The target is an anti-sigma regulatory factor (Ser/Thr protein kinase) from Streptomonospora: MTVGRLPRKQTSPTQQVSDEGESYVAKGSLSLPRRIPSTPLGRHSVLFGHEPDQISAARSWAWRTSGLGYDHADSLLLVLSELHTNAIRHTASGLPGGTVRIDLERLPDRGLRVSVTDQGPRPGAATTVPTPASADLFTDLVTEESGRGLDLVASLSRDWGWHRDDSGTGVTVWAEFDRP

The starting design is a 66-residue minibinder: MPYFLAADPDGDLWVVADDPMDPEELRRAADELLREHLAIEAKYRRRVRRYRRLFGLDGRRRRRRR

Predicted structure:
Amino acid sequence: MTVGRLPRKQTSPTQQVSDEGESYVAKGSLSLPRRIPSTPLGRHSVLFGHEPDQISAARSWAWRTSGLGYDHADSLLLVLSELHTNAIRHTASGLPGGTVRIDLERLPDRGLRVSVTDQGPRPGAATTVPTPASADLFTDLVTEESGRGLDLVASLSRDWGWHRDDSGTGVTVWAEFDRP
Amino acid sequence: MPYFLAADPDGDLWVVADDPMDPEELRRAADELLREHLAIEAKYRRRVRRYRRLFGLDGRRRRRRR
Repeated sequence: MTVGRLPRKQTSPTQQVSDEGESYVAKGSLSLPRRIPSTPLGRHSVLFGHEPDQISAARSWAWRTSGLGYDHADSLLLVLSELHTNAIRHTASGLPGGTVRIDLERLPDRGLRVSVTDQGPRPGAATTVPTPASADLFTDLVTEESGRGLDLVASLSRDWGWHRDDSGTGVTVWAEFDRP
Repeated sequence: MPYFLAADPDGDLWVVADDPMDPEELRRAADELLREHLAIEAKYRRRVRRYRRLFGLDGRRRRRRR
């Protein structure tokens, strides 16, 4: 995997070109986000870190990967960003070391599916409330102060749903869109 | 997609690619990705404002009853 920092006009070459050599090269190749090798054909996956700044990078990635003109991608991007933001705000994905997996998949019916997989409830949040901790988390994901998360997903996608991740820890929320 | 834009934990932007790139290829990819990123972000912000307006999330207006 090749990783390169975006060019800057300022000259701080010593910070970017360290004489410590090998450790910097290894460090640069291990940073998130990281593409996850994907089969079957037409499925693309990236693991993003916990930083909110990655939400805008994920939009650019999803737009490029979708192959859609922006007039046809805006619903997908709105929904993706809502799901991504909720993962960062309300799950362990937003804590230091946390990750968010995003999948974009071309479907046999020519539709597109976007999926956001979080890392589950934050430590301590699930220990004292035995009743619907996951329901509370889901409610928090979609009823933040705006109160419109699920409304946005339902109004802008042709279908959506969620399931617990196969690892048993996180939740995957997915949404589907038609392609022109 | 041979490459895409990403942010690292320090907030710096990176080009992520499957294959090695020489410096000129990397610079061209970085310029392309940044230009696209800025354009997408501008359009996205406009779409968010329109969405919020349609659903009354940005200075909700009173509705007349019918």

The site has two parts. The binder's strands meet the target's N-terminal stretch, T2 to L6, and a patch around target P33, R35 and W61. The binder's long helix crosses a largely helical target surface, where charged R59, R64 and D74 lie among W63, Y70, L77 and L78.

Every structure and outcome here is a computational prediction, and nothing has been measured in an assay. Each round makes substitutions in the working design, the best one so far.

## Round 1: Positions 7, 18 and 31

Q: Gain, loss or no change from A7V, D18W and D31W?

A: A large predicted loss. On the first strand, V7 keeps the backbone hydrogen bond to target Q54 and adds packing against target D53. In a loop, W18 still touches target R35 but cannot form aspartate's salt bridge, while helix position 31 makes no lasting contact either way. The binder also shifts, and no single substitution can be blamed.

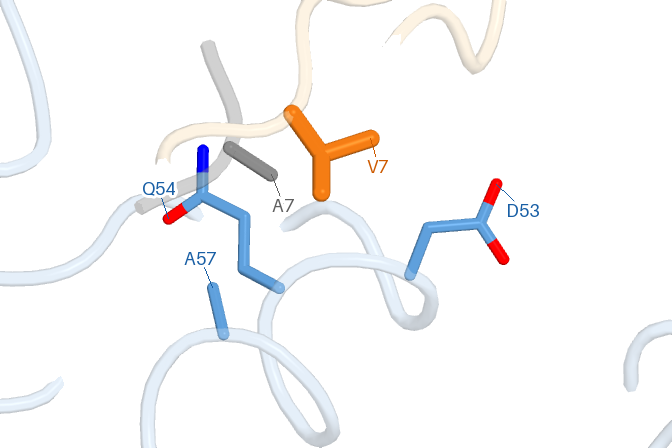
A7V, with the old side chain in gray, the new one in orange and target D53, Q54 and A57 in blue. Dashes in these pictures mark polar contacts in a single prediction; a bond that most other predictions lack is treated as absent in the text.

## Round 2: Positions 4, 17 and 36

Q: Should we consider F4R, A17L and E36L a downgrade?

A: Yes, a severe predicted downgrade. The variant cannot be placed reliably, so we have only the old contacts. Binder F4 rests on target P33, V46 and W61, A17 pairs backbones with target T2, and E36 forms a salt bridge with target R64. Putting a charge in a nonpolar patch and removing one from a salt bridge could both hurt.

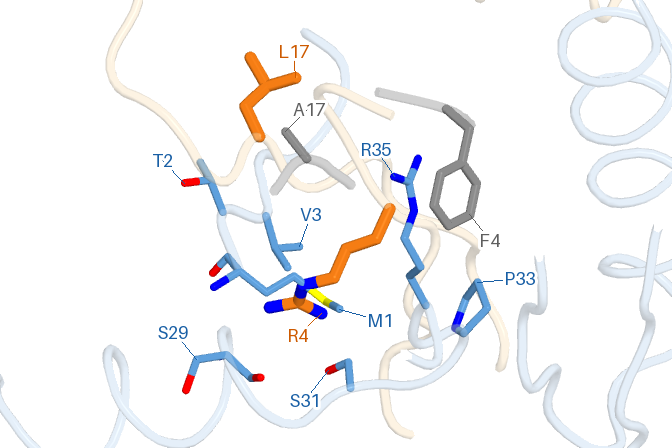
F4R and A17L, overlaid on the earlier pose near target T2, P33 and R35.

## Round 3: Position 43

Q: What happens to binding if we go with K43R?

A: It is predicted to improve. On the long helix, K43 simply leans on target Y70. Arginine keeps that contact, hydrogen-bonds to the Y70 backbone, touches target D71 and forms a salt bridge with target D74. Its broad guanidinium group can reach several partners, which probably outweighs some packing lost along the target's N-terminal stretch. R43 joins the working design.

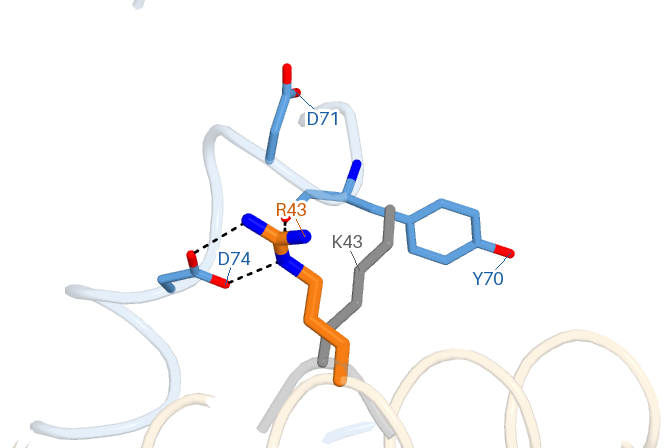
K43R beside target Y70, D71 and D74, with the old binder overlaid on the new pose.

## Round 4: Positions 7 and 47

Q: Are A7I and R47L favourable or unfavourable for binding?

A: Favourable, by prediction. I7 keeps alanine's contacts with target D53 and Q54 and extends to target A57. On the helix, L47 gives up a salt bridge with target D74 but packs against both D74 and L78. Better nonpolar packing is a plausible reason, though we cannot divide the credit. Both substitutions are carried forward.

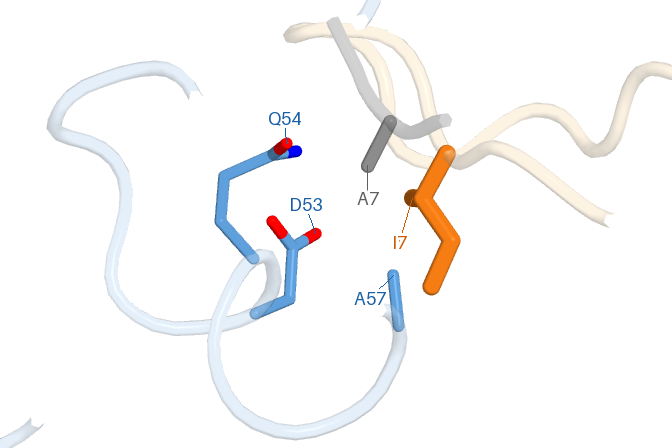
A7I beside target D53, Q54 and A57.

## Round 5: Positions 4, 47 and 59

Q: Do F4D, L47R and G59R bring a gain, a loss or no change?

A: A large computed loss. D4 exchanges aromatic packing against target R35 and W61 for a salt bridge with R35, and R47 restores the bridge to target D74. The binder's new R59 sits near target R148, a like charge. The added salt bridges apparently cannot make up for the lost ring, the repulsion or both.

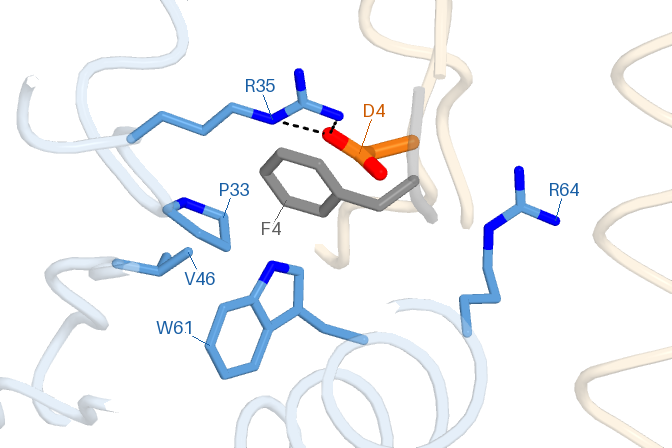
F4D among target P33, R35, V46, W61 and R64.

## Round 6: Position 14

Q: Is W14Y a step down from the working design?

A: Yes, a predicted step down. On the second strand, W14 spreads across target G4, R5, Y24 and L32. Tyrosine instead hydrogen-bonds to the backbone of target L32 and touches target P33. The smaller ring seems unable to replace the indole's broad coverage, so W14 stays.

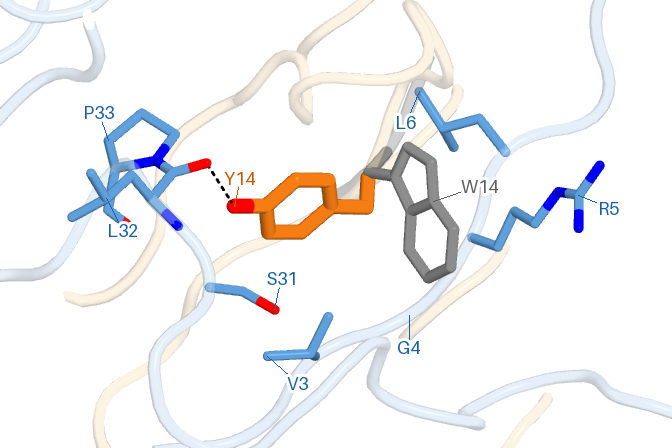
W14Y near target G4, R5, L32 and P33.

## Round 7: Position 41

Q: What does E41K do to binding?

A: Predicted binding gets much weaker. From the helix, E41 hydrogen-bonds to target S56 and forms a salt bridge with target R59. The variant has no dependable placement, but lysine would set a positive charge beside that arginine, plausibly turning attraction into repulsion.

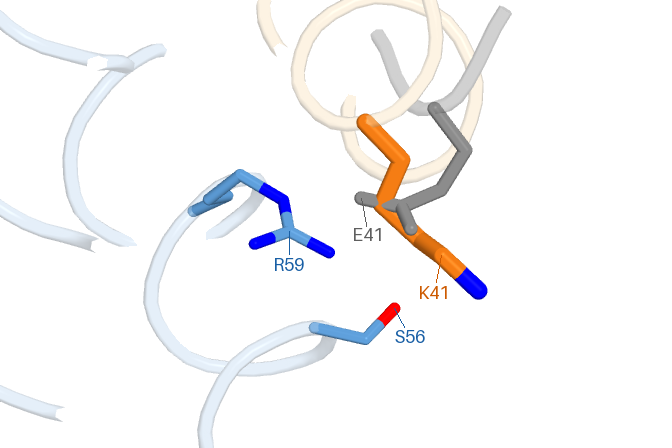
E41K, overlaid on the earlier pose beside target S56 and R59.

## Round 8: Positions 7, 19 and 40

Q: Would you call I7L, D19E and I40Q favourable or unfavourable?

A: Strongly unfavourable in the model. Helix residue I40 nestles among target R59, W63, Y70 and L77, whereas polar glutamine reaches only L77. Binder L7 loses touch with target A57, and loop residue E19 gains a backbone hydrogen bond to target T2. Reduced packing at binder positions 7 and 40 is the likely cost.

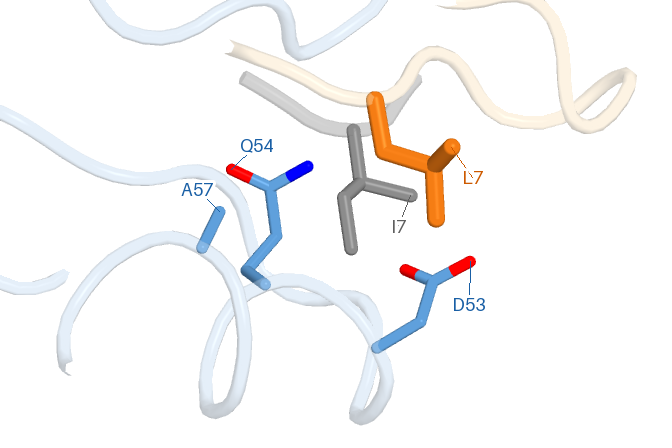
I7L beside target D53, Q54 and A57.

## Round 9: Positions 6, 26 and 43

Q: Gain, loss or no change from A6G, L26A and R43I?

A: A predicted gain. G6 only grazes target P33, where alanine packed, and helix position 26 has no stable contact before or after. I43 holds on to target Y70 without the salt bridge to target D74, so that bridge is dispensable here. These local changes do not explain the gain, though new contacts of binder M1, F4 and W14 with target R35, P33 and L30, respectively, may contribute. All three substitutions enter the working design.

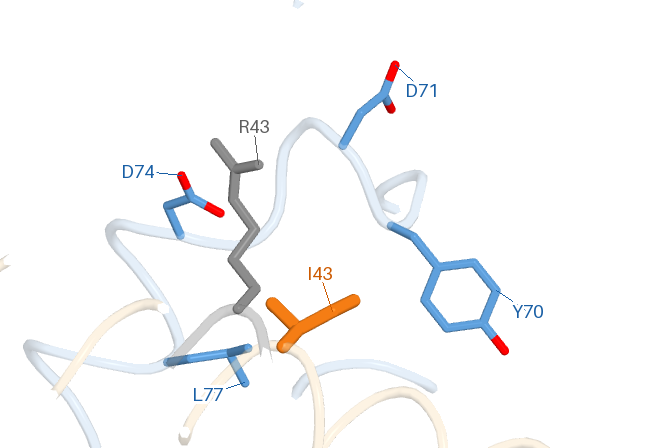
R43I near target Y70, D71, D74 and L77.

## Round 10: Positions 41 and 57

Q: Do E41P and L57A amount to a downgrade?

A: Yes, a steep one is predicted. Loop residue L57 only brushes target E145, but replacing E41 again removes the salt bridge to target R59. Proline also lacks the backbone NH that a helix uses for hydrogen bonding. That makes E41P the likelier cause, although there is no trustworthy bound structure to inspect.

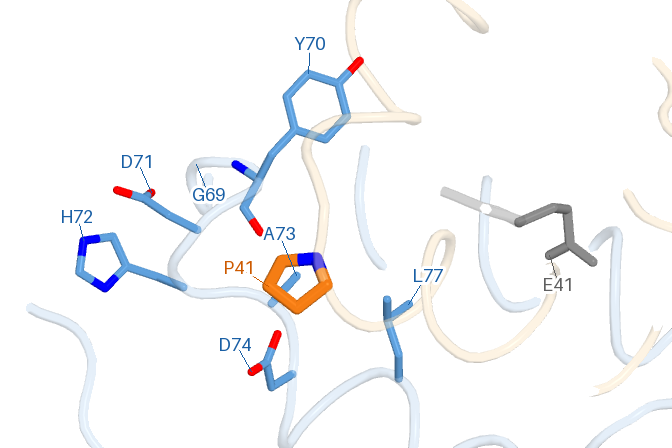
E41P, overlaid on the earlier pose, with target Y70, D71, D74 and L77.

## Round 11: Positions 16, 33 and 57

Q: What happens if we go with V16P, L33I and L57I?

A: Modelled binding weakens sharply. Helix residue L33 lies against target R64, a contact that isoleucine loses, while binder positions 16 and 57 touch the target faintly at most. The binder shifts, and its Y3 also lets go of target R64. Proline may distort the second strand, but its effect is not isolated.

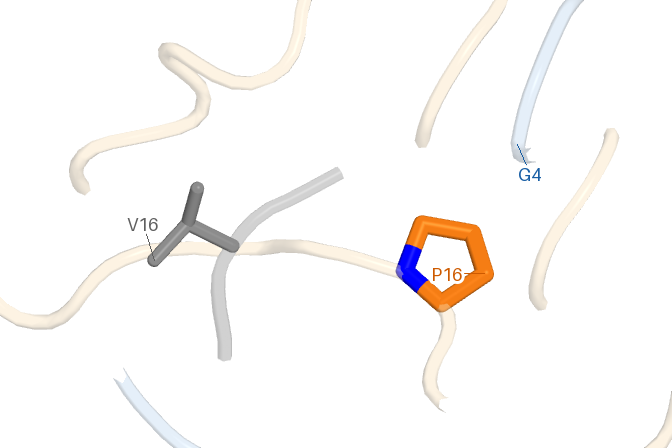
V16P near target G4, with the old binder overlaid on the new pose.

## Round 12: Positions 32, 33 and 44

Q: Are E32G, L33M and Y44H favourable or unfavourable?

A: They are predicted to be highly unfavourable. On the helix, G32 loses the salt bridge to target R64, although M33 preserves the packing there. H44 hydrogen-bonds to target R59 but gives up tyrosine's contacts with target L77 and S81, and the binder moves. The lost charge, the smaller ring and glycine's flexibility could each contribute.

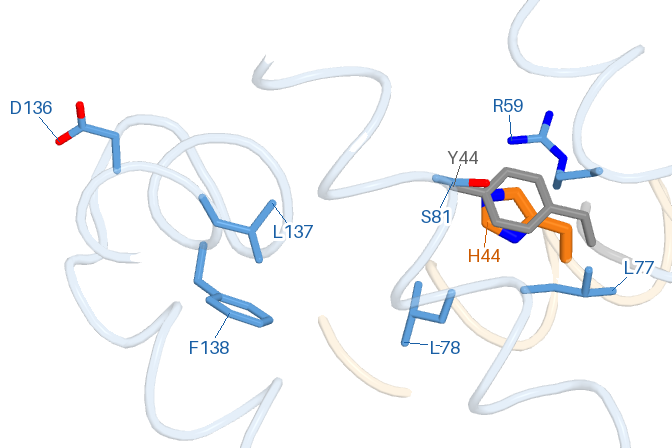
Y44H among target R59, L77, L78, S81 and F138.

## Round 13: Positions 23, 40 and 48

Q: Is it gain, loss or no change with P23Y, I40E and V48K?

A: A large predicted loss, with no convincing bound arrangement. Binder P23 has no regular partner, but I40 sits against target W63, Y70 and L77, and V48 against target F138. Charged side chains probably suit these nonpolar surfaces poorly, even with target R59 near the new glutamate.

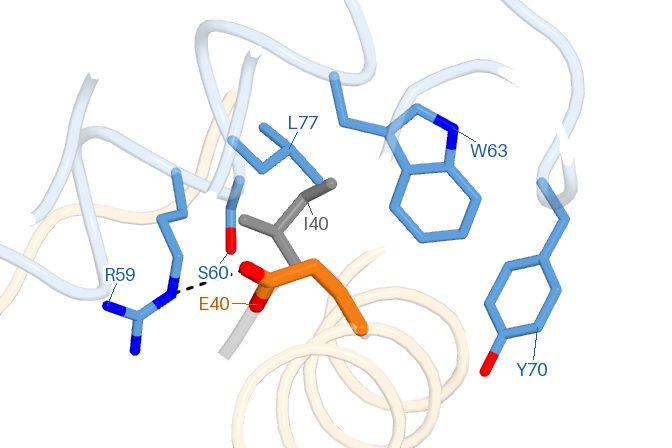
I40E among target R59, S60, W63, Y70 and L77.

## Round 14: Position 19

Q: Should D19E alone count as a downgrade?

A: No, it is predicted to be essentially a lateral move. The binder's loop loses its backbone hydrogen bond to target T2, apparently at little cost, and the working design keeps D19. This suggests that the loss in round 8 comes from I7L, I40Q or both, although the surrounding sequence now differs.

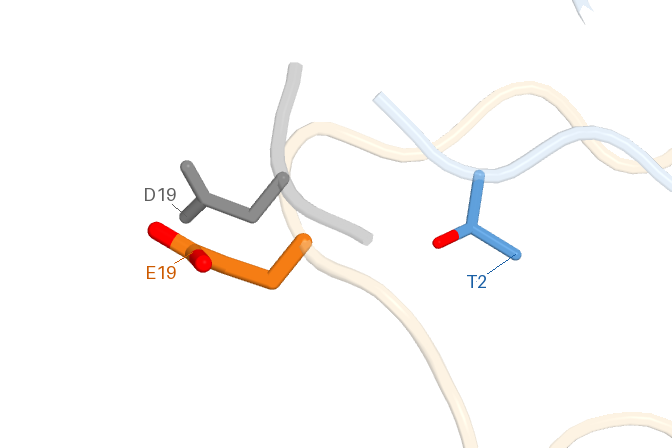
D19E beside target T2.

## Round 15: Positions 15, 16 and 45

Q: How does binding respond to V15N, V16I and R45M?

A: It is expected to get far weaker. Binder V15 pairs backbones with target G4, V16 only skims the target, and helix residue R45 makes no consistent contact. Asparagine favours strands less than valine does and might undermine the pairing. This remains a guess, since the variant's placement is uncertain.

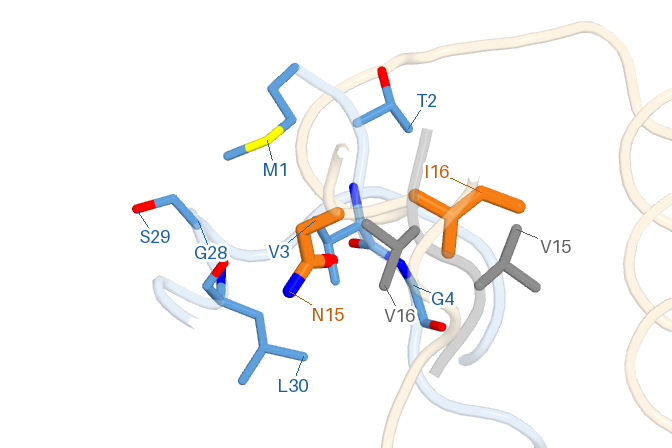
V15N and V16I, overlaid on the earlier pose near target T2, V3, G4 and L30.

## Round 16: Position 51

Q: Is Y51W favourable or unfavourable?

A: Neither; it looks neutral in the prediction. Either ring reaches from the helix to target L152, so the extra bulk seems to add little. Some distant contacts with target T2 and V3 disappear without an evident net cost. The working design keeps Y51.

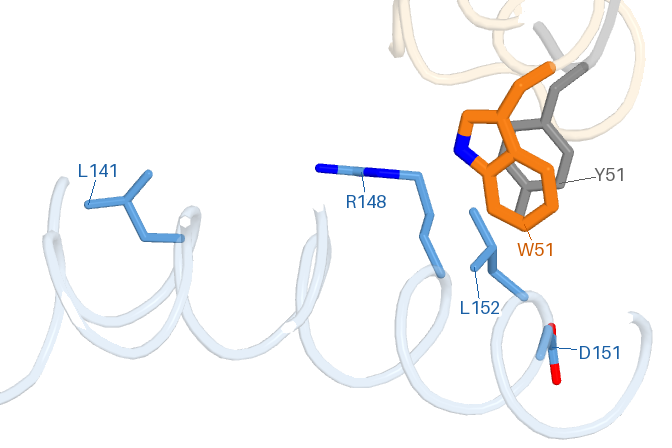
Y51W near target L141, R148, D151 and L152.

## Round 17: Position 7

Q: Gain, loss or no change from I7P?

A: A large predicted loss. I7 packs against target D53 and A57 and makes a backbone hydrogen bond to target Q54, and proline keeps none of this. Nearby, binder M1 and Y3 lose their holds on target R35 and R64, and new contacts elsewhere do not compensate. Proline's constrained backbone and missing NH probably disrupt the first strand's fit.

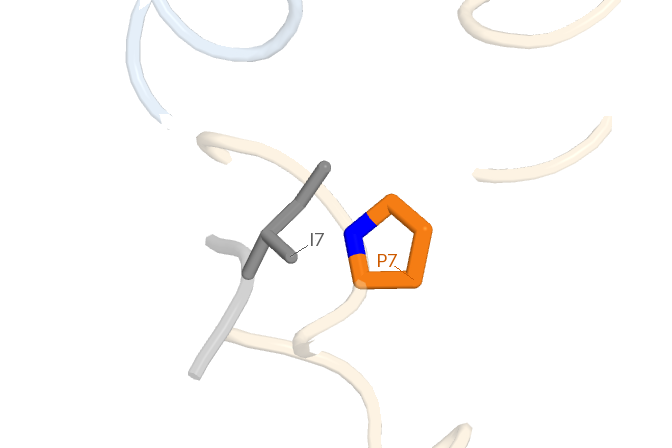
I7P, with the old binder overlaid on the new pose and no target residue close enough to draw.

## The resulting design

The best design overall is the one from round 9: MPYFLGIDPDGDLWVVADDPMDPEEARRAADELLREHLAIEAIYRRLVRRYRRLFGLDGRRRRRRR

It carries A6G, A7I, L26A, K43I and R47L relative to the start. Its predicted binding is far better, and its interface is modelled with confidence.

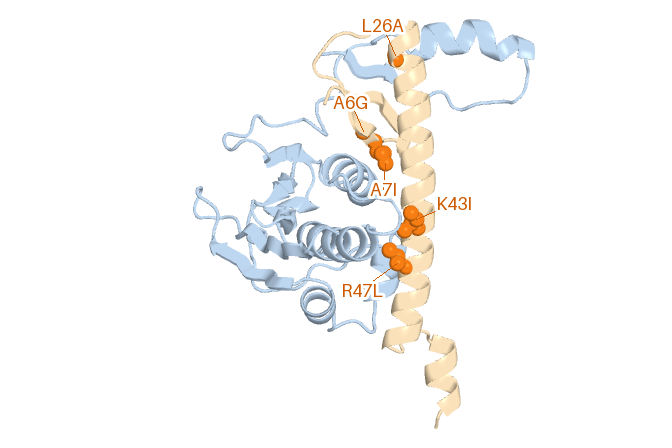
The final complex, with the target in pale blue, the binder in pale orange and side chains that differ from the start as orange spheres.

## What this target wants

On the binder's strands, the predictions favour aromatic F4 against target P33 and W61, isoleucine at position 7 reaching target A57, and the broad ring of W14 over target G4 and R5. Binder L13, V15 and A17 pair backbones with the target's N-terminal stretch, which appears to call for residues comfortable in a strand.

Along the helix, they favour a largely nonpolar face, with I40, I43, Y44, L47 and V48 covering target W63, Y70, L77, L78 and F138. Beside it, acidic E41 meets target R59, while E32 and E36 meet target R64. Binder position 43 does better with arginine than lysine and also accepts isoleucine, position 51 takes tyrosine or tryptophan, and loop position 19 takes either acidic residue.

Single substitutions argue most directly against proline at binder position 7, tyrosine at 14 and lysine at 41. Grouped substitutions also suggest avoiding charge at 4, 40 and 48, a positive charge near target R148, and proline within the second strand or the middle of the helix. Overall, the predictions favour preserving nonpolar packing and the acids facing the target's arginines over adding a polar contact at their expense.